# Minibinder design against a DUF5615 domain-containing protein

The target is a DUF5615 domain-containing protein from the Bacteroidota/Chlorobiota group.

Target sequence: MKILFDANLSYRLVKKLAEIYPECLHVNRTGLPIPAIDRDIWDWGEKNDCIIVTNDEDFLNLSIQLGAPPKVVLLQIGNQSTTQIARILTERFEDIKALYLAEDYHVLEIF

Starting binder sequence: DKLEEFLERVEAIVKAAGADPEALELVREFRKHPDDPVRPFRFIPPDKNGTLYILRFKLEDKEYIIIIRPYDDDPPEVDVQLRTKPKEEKQ

Computed backbone of the complex, before any changes:
Amino acid sequence: MKILFDANLSYRLVKKLAEIYPECLHVNRTGLPIPAIDRDIWDWGEKNDCIIVTNDEDFLNLSIQLGAPPKVVLLQIGNQSTTQIARILTERFEDIKALYLAEDYHVLEIF
Amino acid sequence: DKLEEFLERVEAIVKAAGADPEALELVREFRKHPDDPVRPFRFIPPDKNGTLYILRFKLEDKEYIIIIRPYDDDPPEVDVQLRTKPKEEKQ
Repeated sequence: MKILFDANLSYRLVKKLAEIYPECLHVNRTGLPIPAIDRDIWDWGEKNDCIIVTNDEDFLNLSIQLGAPPKVVLLQIGNQSTTQIARILTERFEDIKALYLAEDYHVLEIF
Repeated sequence: DKLEEFLERVEAIVKAAGADPEALELVREFRKHPDDPVRPFRFIPPDKNGTLYILRFKLEDKEYIIIIRPYDDDPPEVDVQLRTKPKEEKQ
């Protein structure tokens, strides 16, 4: 499964998570314009079979309007270091995998 | 903040269900100890109906999982699971 990190998250997550998420990518490495608009990130994620990881609730709204794919992981965790975000995503690996495989769930929201 | 809003909603759903007083007591006990390390989460379906709320926490050396699925038309489903881990060490 491919993880796409939104622009608001640090590109350093890619290196920190490469062992557990070997296909993860930051939006700034997609070839999309910088800054990328939310709808273009959504469409890119759909085309490339990505799970979008973001802290922006606009992606929840897109999921409700448009449906999956792509699936969304929404972080509601406040201000956390890049190291803490990487730890959280590692701890939730099996839950993110369950989201990817699920037919009935489109968003995983983490608090 | 968002965690507190989540916990308030979980308690309200469990209270409204009325069928699981043990789950309500556990949620209330957890809310008294907000410094305990927990990261709850939820899975959201396409129309939000049947969102799956998951709360994992420790209380008195036991690990619990509370799973809640509210529906617009039906009472919420509430499930409490006790997780145990092996801790026998013999010398």

All structures and binding effects described here are computed predictions, not measurements.

Candidate 1. Arg56→Trp. In the starting design, which is the current lead, Arg56 on the binder's second strand forms a salt bridge with the target's Asp95 and lies near its like-charged Arg92. Predicted binding goes down sharply. No reliable bound arrangement emerges. Tryptophan removes the possible repulsion, but it probably costs more by giving up the salt bridge and bringing a bulky ring to a charged patch.

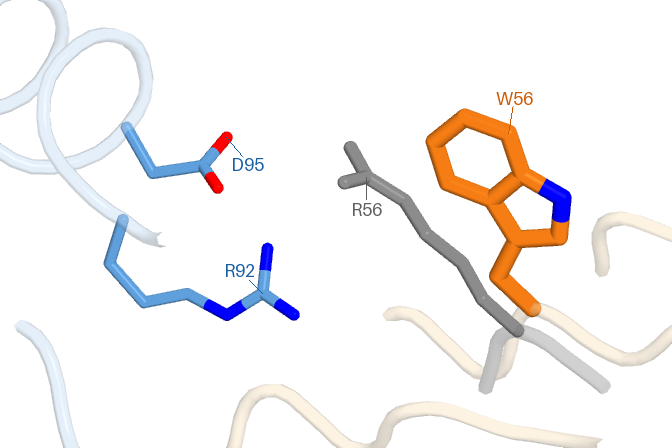
Arg56→Trp overlaid on the lead's pose near target Arg92 and Asp95, with the old side chain gray, the new one orange and target residues blue. Throughout, dashed lines are the polar contacts of just the one model drawn; only those that persist from model to model count as bonds in the text.

Candidate 2. Ile44→Gln. Ile44, on the binder's first strand, rests against the target's Leu60, Val107 and Glu109 and makes backbone hydrogen bonds with His106 and Val107. In this variant, the modelled interaction is greatly weakened, and the binder's placement is uncertain. A polar amide likely suits the leucine and valine poorly, and isoleucine's preference for strands may also support the backbone pairing.

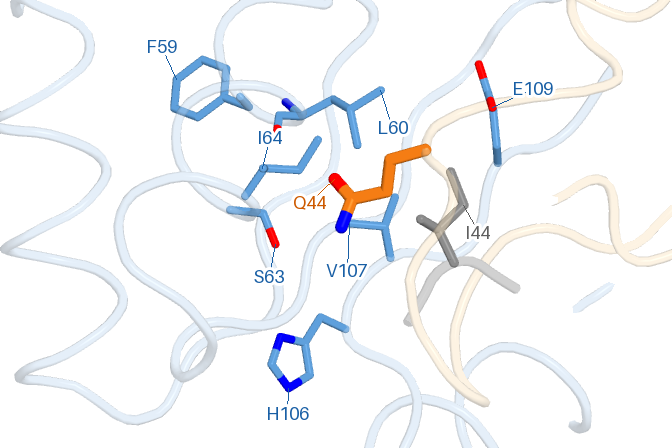
Ile44→Gln overlaid on the lead's pose, with target residues including Leu60, His106, Val107 and Glu109.

Candidate 3. Pro40→Val. Pro40, also on the binder's first strand, touches the target's Phe111 and shares a backbone hydrogen bond with it. The variant is predicted to bind far more loosely than the current lead. There is no dependable complex to inspect, but valine's branched side chain may be awkward where the two backbones come so close.

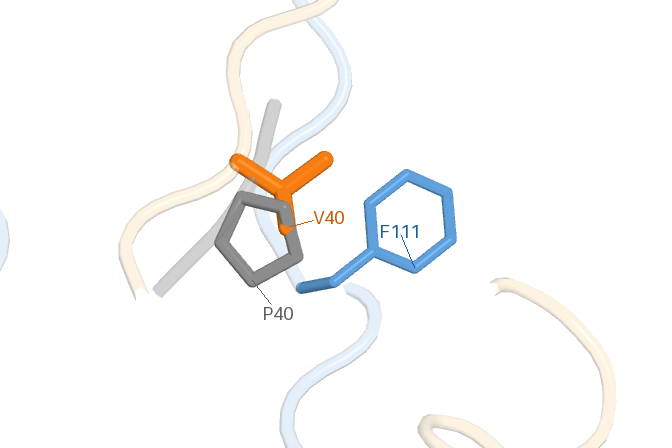
Pro40→Val overlaid on the lead's pose beside target Phe111.

Candidate 4. Phe43→Tyr. The ring of Phe43, on the binder's first strand, lies among the target's Asp95, Leu99, Tyr105 and Leu108. The substitution appears highly detrimental to predicted binding, leaving no well-defined complex. Tyrosine adds only a hydroxyl, which suggests a snug, largely nonpolar site with little room for an extra polar group.

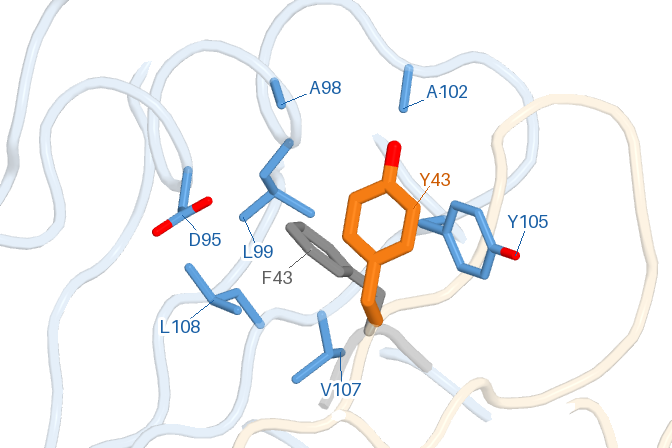
Phe43→Tyr overlaid on the lead's pose, with target residues including Asp95, Leu99, Tyr105 and Leu108.

Candidate 5. Lys2→Arg. Lys2, in the binder's first helix, forms a salt bridge with the target's Glu57 and touches Gln76 and Phe111. Predicted binding falls steeply, and the binder cannot be placed with confidence. Since the charge is preserved, the broader guanidinium group may fit less well than lysine's amine, though the contacts do not explain so large a loss.

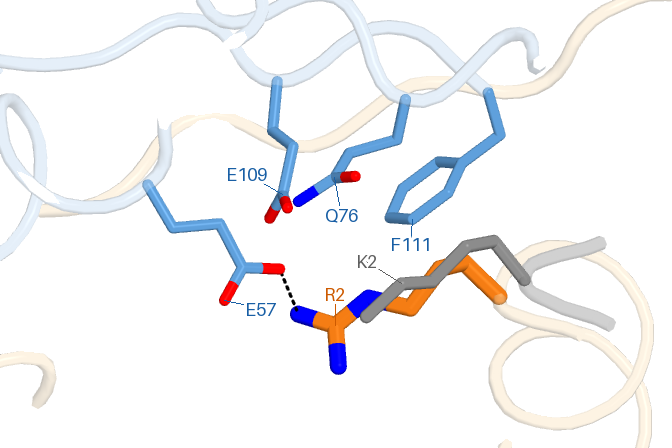
Lys2→Arg with target Glu57, Gln76, Glu109 and Phe111.

Candidate 6. Arg39→Phe. Arg39, on the binder's first strand, leans against the target's Ile88 and Phe111. In the Phe39 variant, the computed interaction is much weaker, with no trustworthy docking position. Although both partners are nonpolar, a rigid ring may be unable to imitate arginine, whose flexible chain can lie along them while its charged tip reaches water.

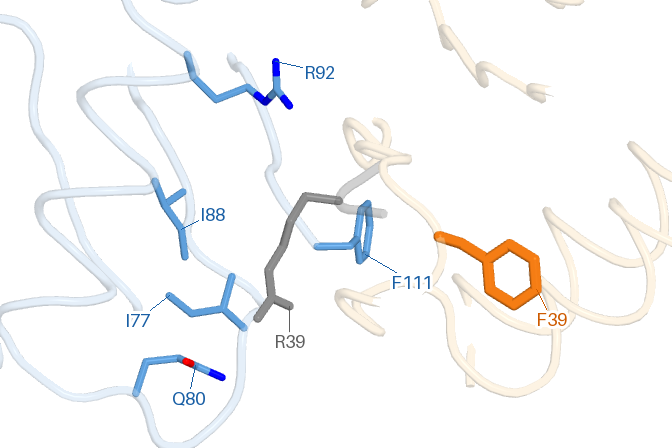
Arg39→Phe overlaid on the lead's pose, with target residues including Ile88, Arg92 and Phe111.

Candidate 7. Arg69→Glu. From the binder's third strand, Arg69 makes a hydrogen bond to the target's Tyr105. This candidate is expected to hold the target much less tightly than the current lead. Its bound position is unresolved. Glutamate is shorter and oppositely charged, so it probably cannot reproduce arginine's hydrogen bond.

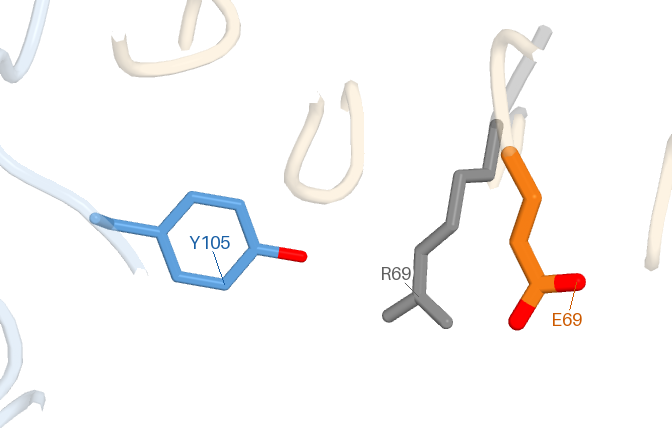
Arg69→Glu overlaid on the lead's pose beside target Tyr105.

Candidate 8. Phe6→Val. Phe6, in the binder's first helix, sits against the target's Phe111. The change looks very harmful to modelled binding, and no convincing complex forms. Valine likely falls short of the target's ring, and it is also a poorer helix former, which could unsettle the binder itself.

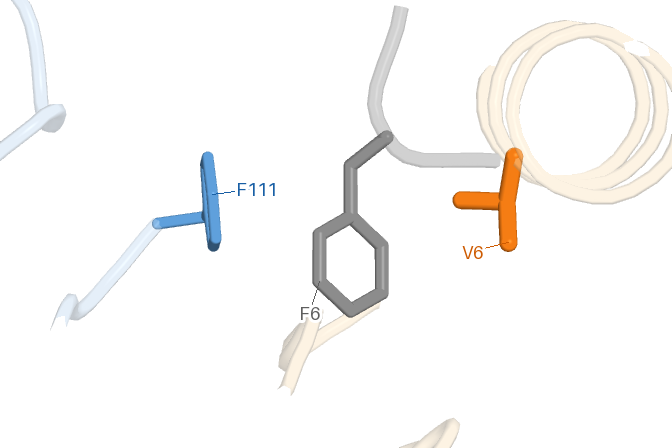
Phe6→Val overlaid on the lead's pose beside target Phe111.

Candidate 9. Arg56→Gln. This returns to the binder arginine that pairs with the target's Asp95 near Arg92. Predicted binding drops heavily, with no settled placement. Glutamine is polar and much slimmer than tryptophan, so bulk alone is unlikely to explain both results. What the two substitutions share is the loss of a long, positively charged side chain.

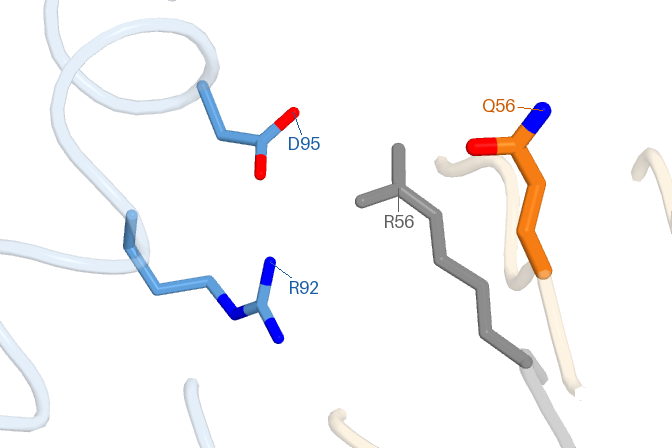
Arg56→Gln overlaid on the lead's pose near target Arg92 and Asp95.

Candidate 10. Arg39→Met. The binder's Arg39 contacts the target's Ile88 and Phe111 in the current lead. With methionine, the predicted interaction is severely weakened and the bound geometry is unclear. Methionine is flexible yet fares as poorly as phenylalanine, suggesting that arginine's polar, charged end matters beyond its nonpolar contacts.

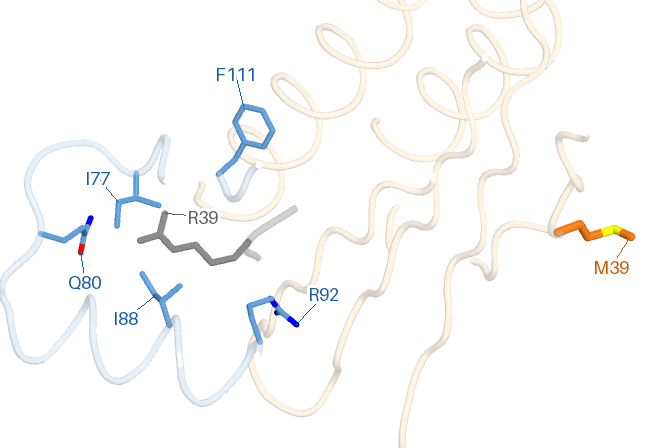
Arg39→Met overlaid on the lead's pose, with target residues including Ile88, Arg92 and Phe111.

Candidate 11. Pro46→Leu. Pro46, in the loop after the binder's first strand, rests on the target's His106. The variant is modelled as a far looser binder than the current lead, without a credible bound position. Proline restricts the backbone, and leucine may let the loop slip from the shape that meets the target.

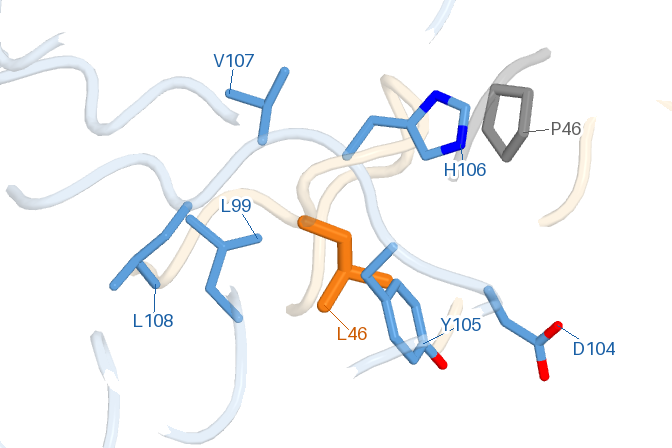
Pro46→Leu overlaid on the lead's pose, with target residues including Asp104, Tyr105 and His106.

Candidate 12. Pro40→Phe. The binder's Pro40 lies against the target's Phe111, with their backbones hydrogen bonded. The substitution appears strongly unfavorable for predicted binding. No reliable complex shows whether the aromatic rings could meet. Taken with the valine result, it suggests that added bulk here interferes with the pairing of the backbones.

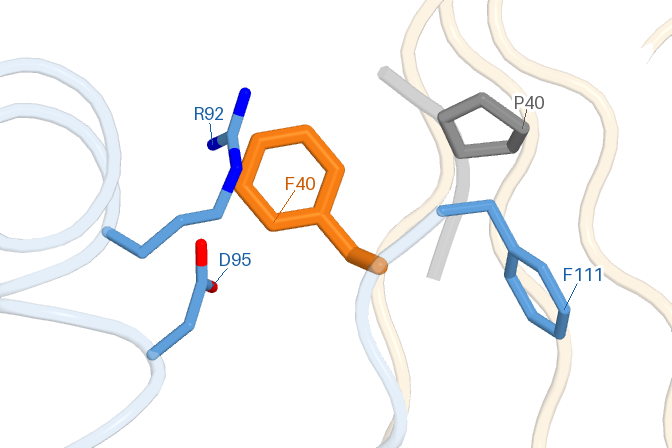
Pro40→Phe overlaid on the lead's pose near target Arg92, Asp95 and Phe111.

Candidate 13. Lys48→Met. Lys48, in the same binder loop as Pro46, lies along the target's Ile64. Computed binding goes down by a wide margin, and the binder's location is in doubt. Methionine ought to suit an isoleucine neighbor, so that contact does not explain the result. Lysine's charge may be useful in this loop.

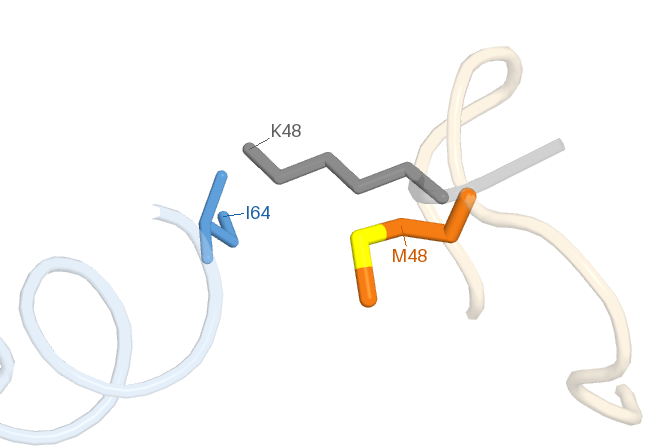
Lys48→Met overlaid on the lead's pose beside target Ile64.

Candidate 14. Phe41→Val. Phe41, on the binder's first strand, touches the target's Arg92, Asp95, Leu108 and Ile110. In the Val41 variant, the predicted interaction is greatly strengthened, and this becomes the current lead. Valine keeps the contacts with Asp95, Leu108 and Ile110 but no longer reaches Arg92, while the binder's Phe43 now also meets the target's Ala98. A compact, strand-favoring side chain probably relieves crowding and lets Phe43 settle in more fully.

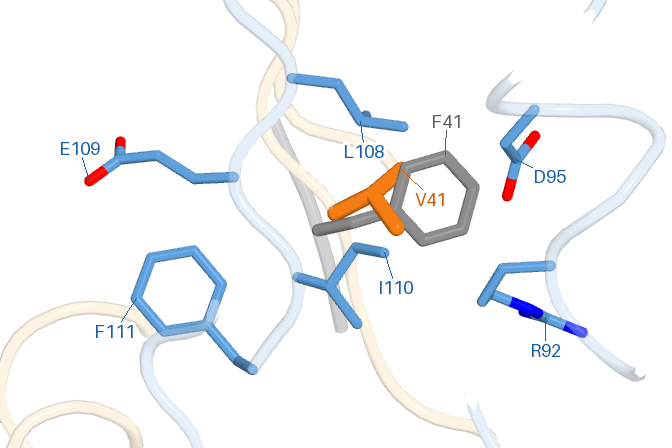
Phe41→Val with target residues including Arg92, Asp95, Leu108 and Ile110.

Candidate 15. Pro40→Ala. In the current lead, which now carries Val41, the binder's Pro40 still touches the target's Phe111 and bonds to its backbone. The variant is predicted to bind more tightly and takes over as the current lead, keeping both substitutions. Alanine preserves both interactions with Phe111. The binder's Arg39 leaves the target's Ile88 and lies against Arg92, losing a backbone hydrogen bond to it and bringing their like charges close, while the binder's Arg56 is no longer near Arg92. Alanine may relax the strand without adding bulk, although valine and phenylalanine were tested here only alongside Phe41.

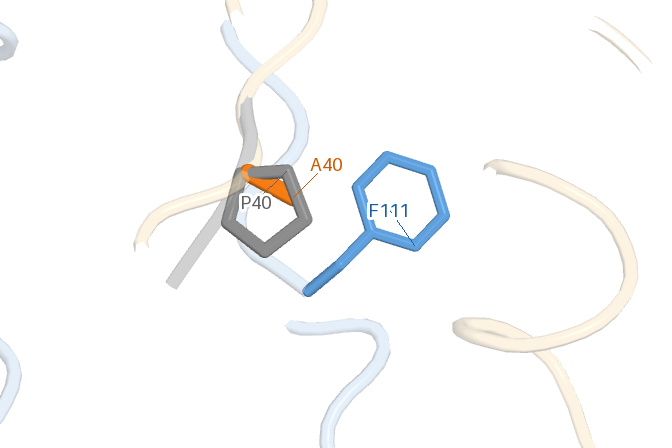
Pro40→Ala beside target Phe111.

Candidate 16. Pro45→Ala. Pro45 begins the loop after the binder's first strand and rests against the target's Tyr105. The substitution appears very damaging to predicted binding relative to the current lead. Alanine still touches Tyr105, but its surroundings shift. The binder's Lys48 trades the target's Ile64 for a salt bridge with Asp104, and Pro46 reaches Ile64 instead. The binder's Val41 meets the target's Arg92, while Arg42 loses Phe111. Proline likely holds the loop in a shape that the new contacts cannot make up for.

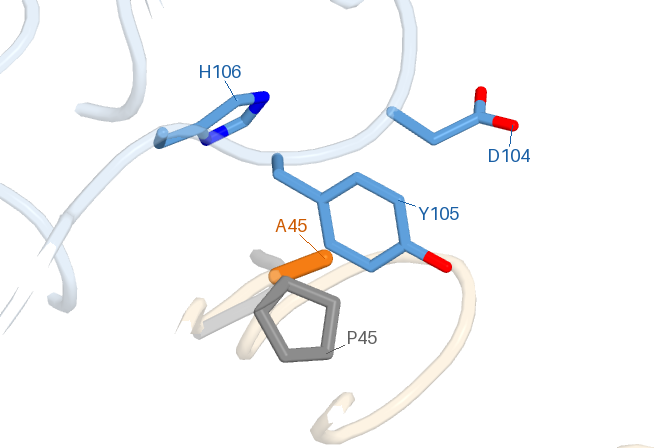
Pro45→Ala with target Asp104, Tyr105 and His106.

Candidate 17. Pro46→Lys. In the current lead, the binder's Pro46 contacts the target's His106. Predicted binding declines markedly. Lys46 loses that contact and makes a backbone hydrogen bond with the target's Asp104, while the binder's Arg56 regains a salt bridge with Asp95 that the lead lacks. Since both leucine and lysine do badly here, proline's rigid ring probably matters more than these polar gains.

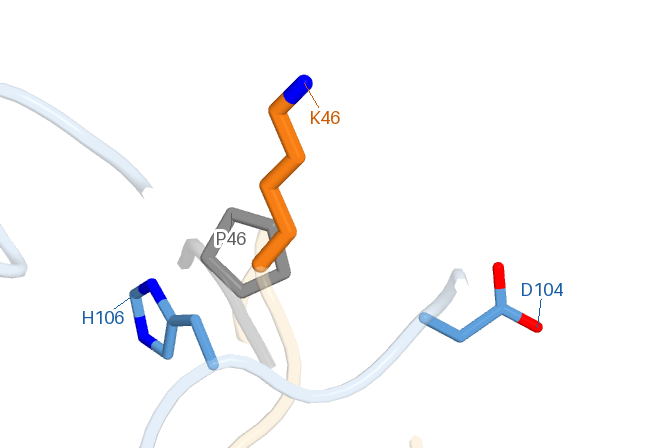
Pro46→Lys with target Asp104 and His106.

Candidate 18. Lys48→Asn. The binder's Lys48 lies against the target's Ile64 in the current lead. With asparagine, the modelled interaction is much weakened, and the lead stays unchanged. Asn48 makes no consistent contact with the target, probably because it is too short. Together with the methionine result, this suggests a need for both lysine's reach and its charge.

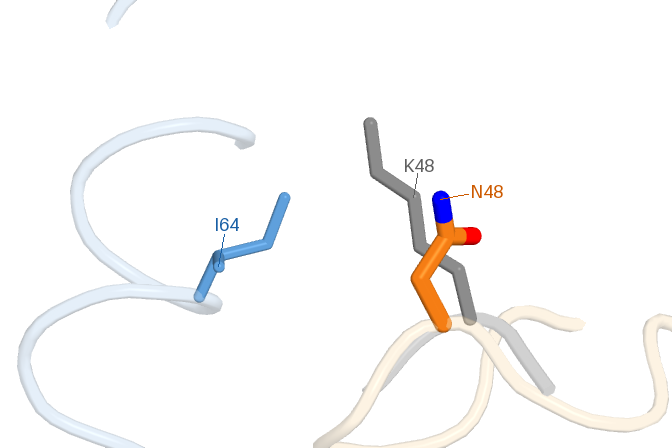
Lys48→Asn beside target Ile64.

The best design overall is candidate 15, carrying Pro40→Ala + Phe41→Val. It is predicted to bind far better than the starting design, and its interface is modelled with confidence.

Final binder sequence: DKLEEFLERVEAIVKAAGADPEALELVREFRKHPDDPVRAVRFIPPDKNGTLYILRFKLEDKEYIIIIRPYDDDPPEVDVQLRTKPKEEKQ

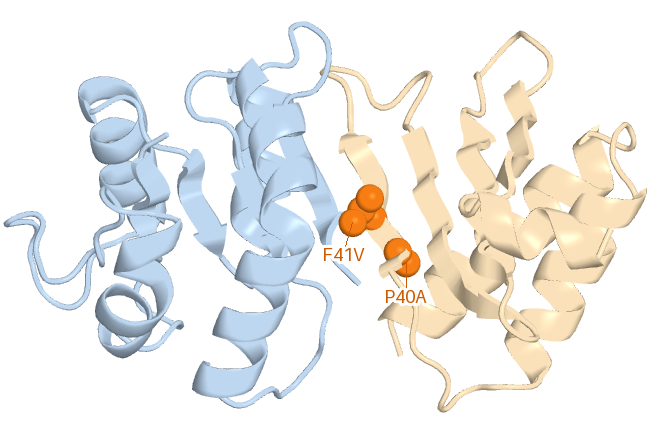
The whole final complex, with the target pale blue, the binder pale orange and the side chains that differ from the start as orange spheres.

## What this target wants from a binder

The predictions favor a binder strand that pairs with the target's strand from His106 to Phe111, through backbone hydrogen bonds at binder positions 40, 42 and 44. Position 40 does best with a small side chain, alanine, and position 41 with a compact hydrophobic one, valine, against the target's Leu108 and Ile110. The binder's Phe43 fills the site around the target's Ala98, Leu99, Tyr105 and Leu108, and its Ile44 covers Leu60 and Val107. Binder Arg42 adds a salt bridge with target Glu109, though it was never varied.

Around that strand, the predictions favor keeping the binder's Phe6 against the target's Phe111, Lys2 paired with Glu57, Lys48 along Ile64 and Arg69 bonded to Tyr105. Prolines at binder positions 45 and 46 seem to shape the loop over the target's Tyr105 and His106. The binder's Arg39 and Arg56 also look worth keeping, but they were varied only in the starting design, and Arg56 has no regular target contact in the final one.

The predictions argue against bulk at binder positions 40 and 41, polar groups at 43 and 44, a smaller residue at 6, replacing either loop proline, and removing the positive charges tested. Even Lys2→Arg and Phe43→Tyr are predicted to cost heavily, so chemical similarity alone is a poor guide to what fits this surface.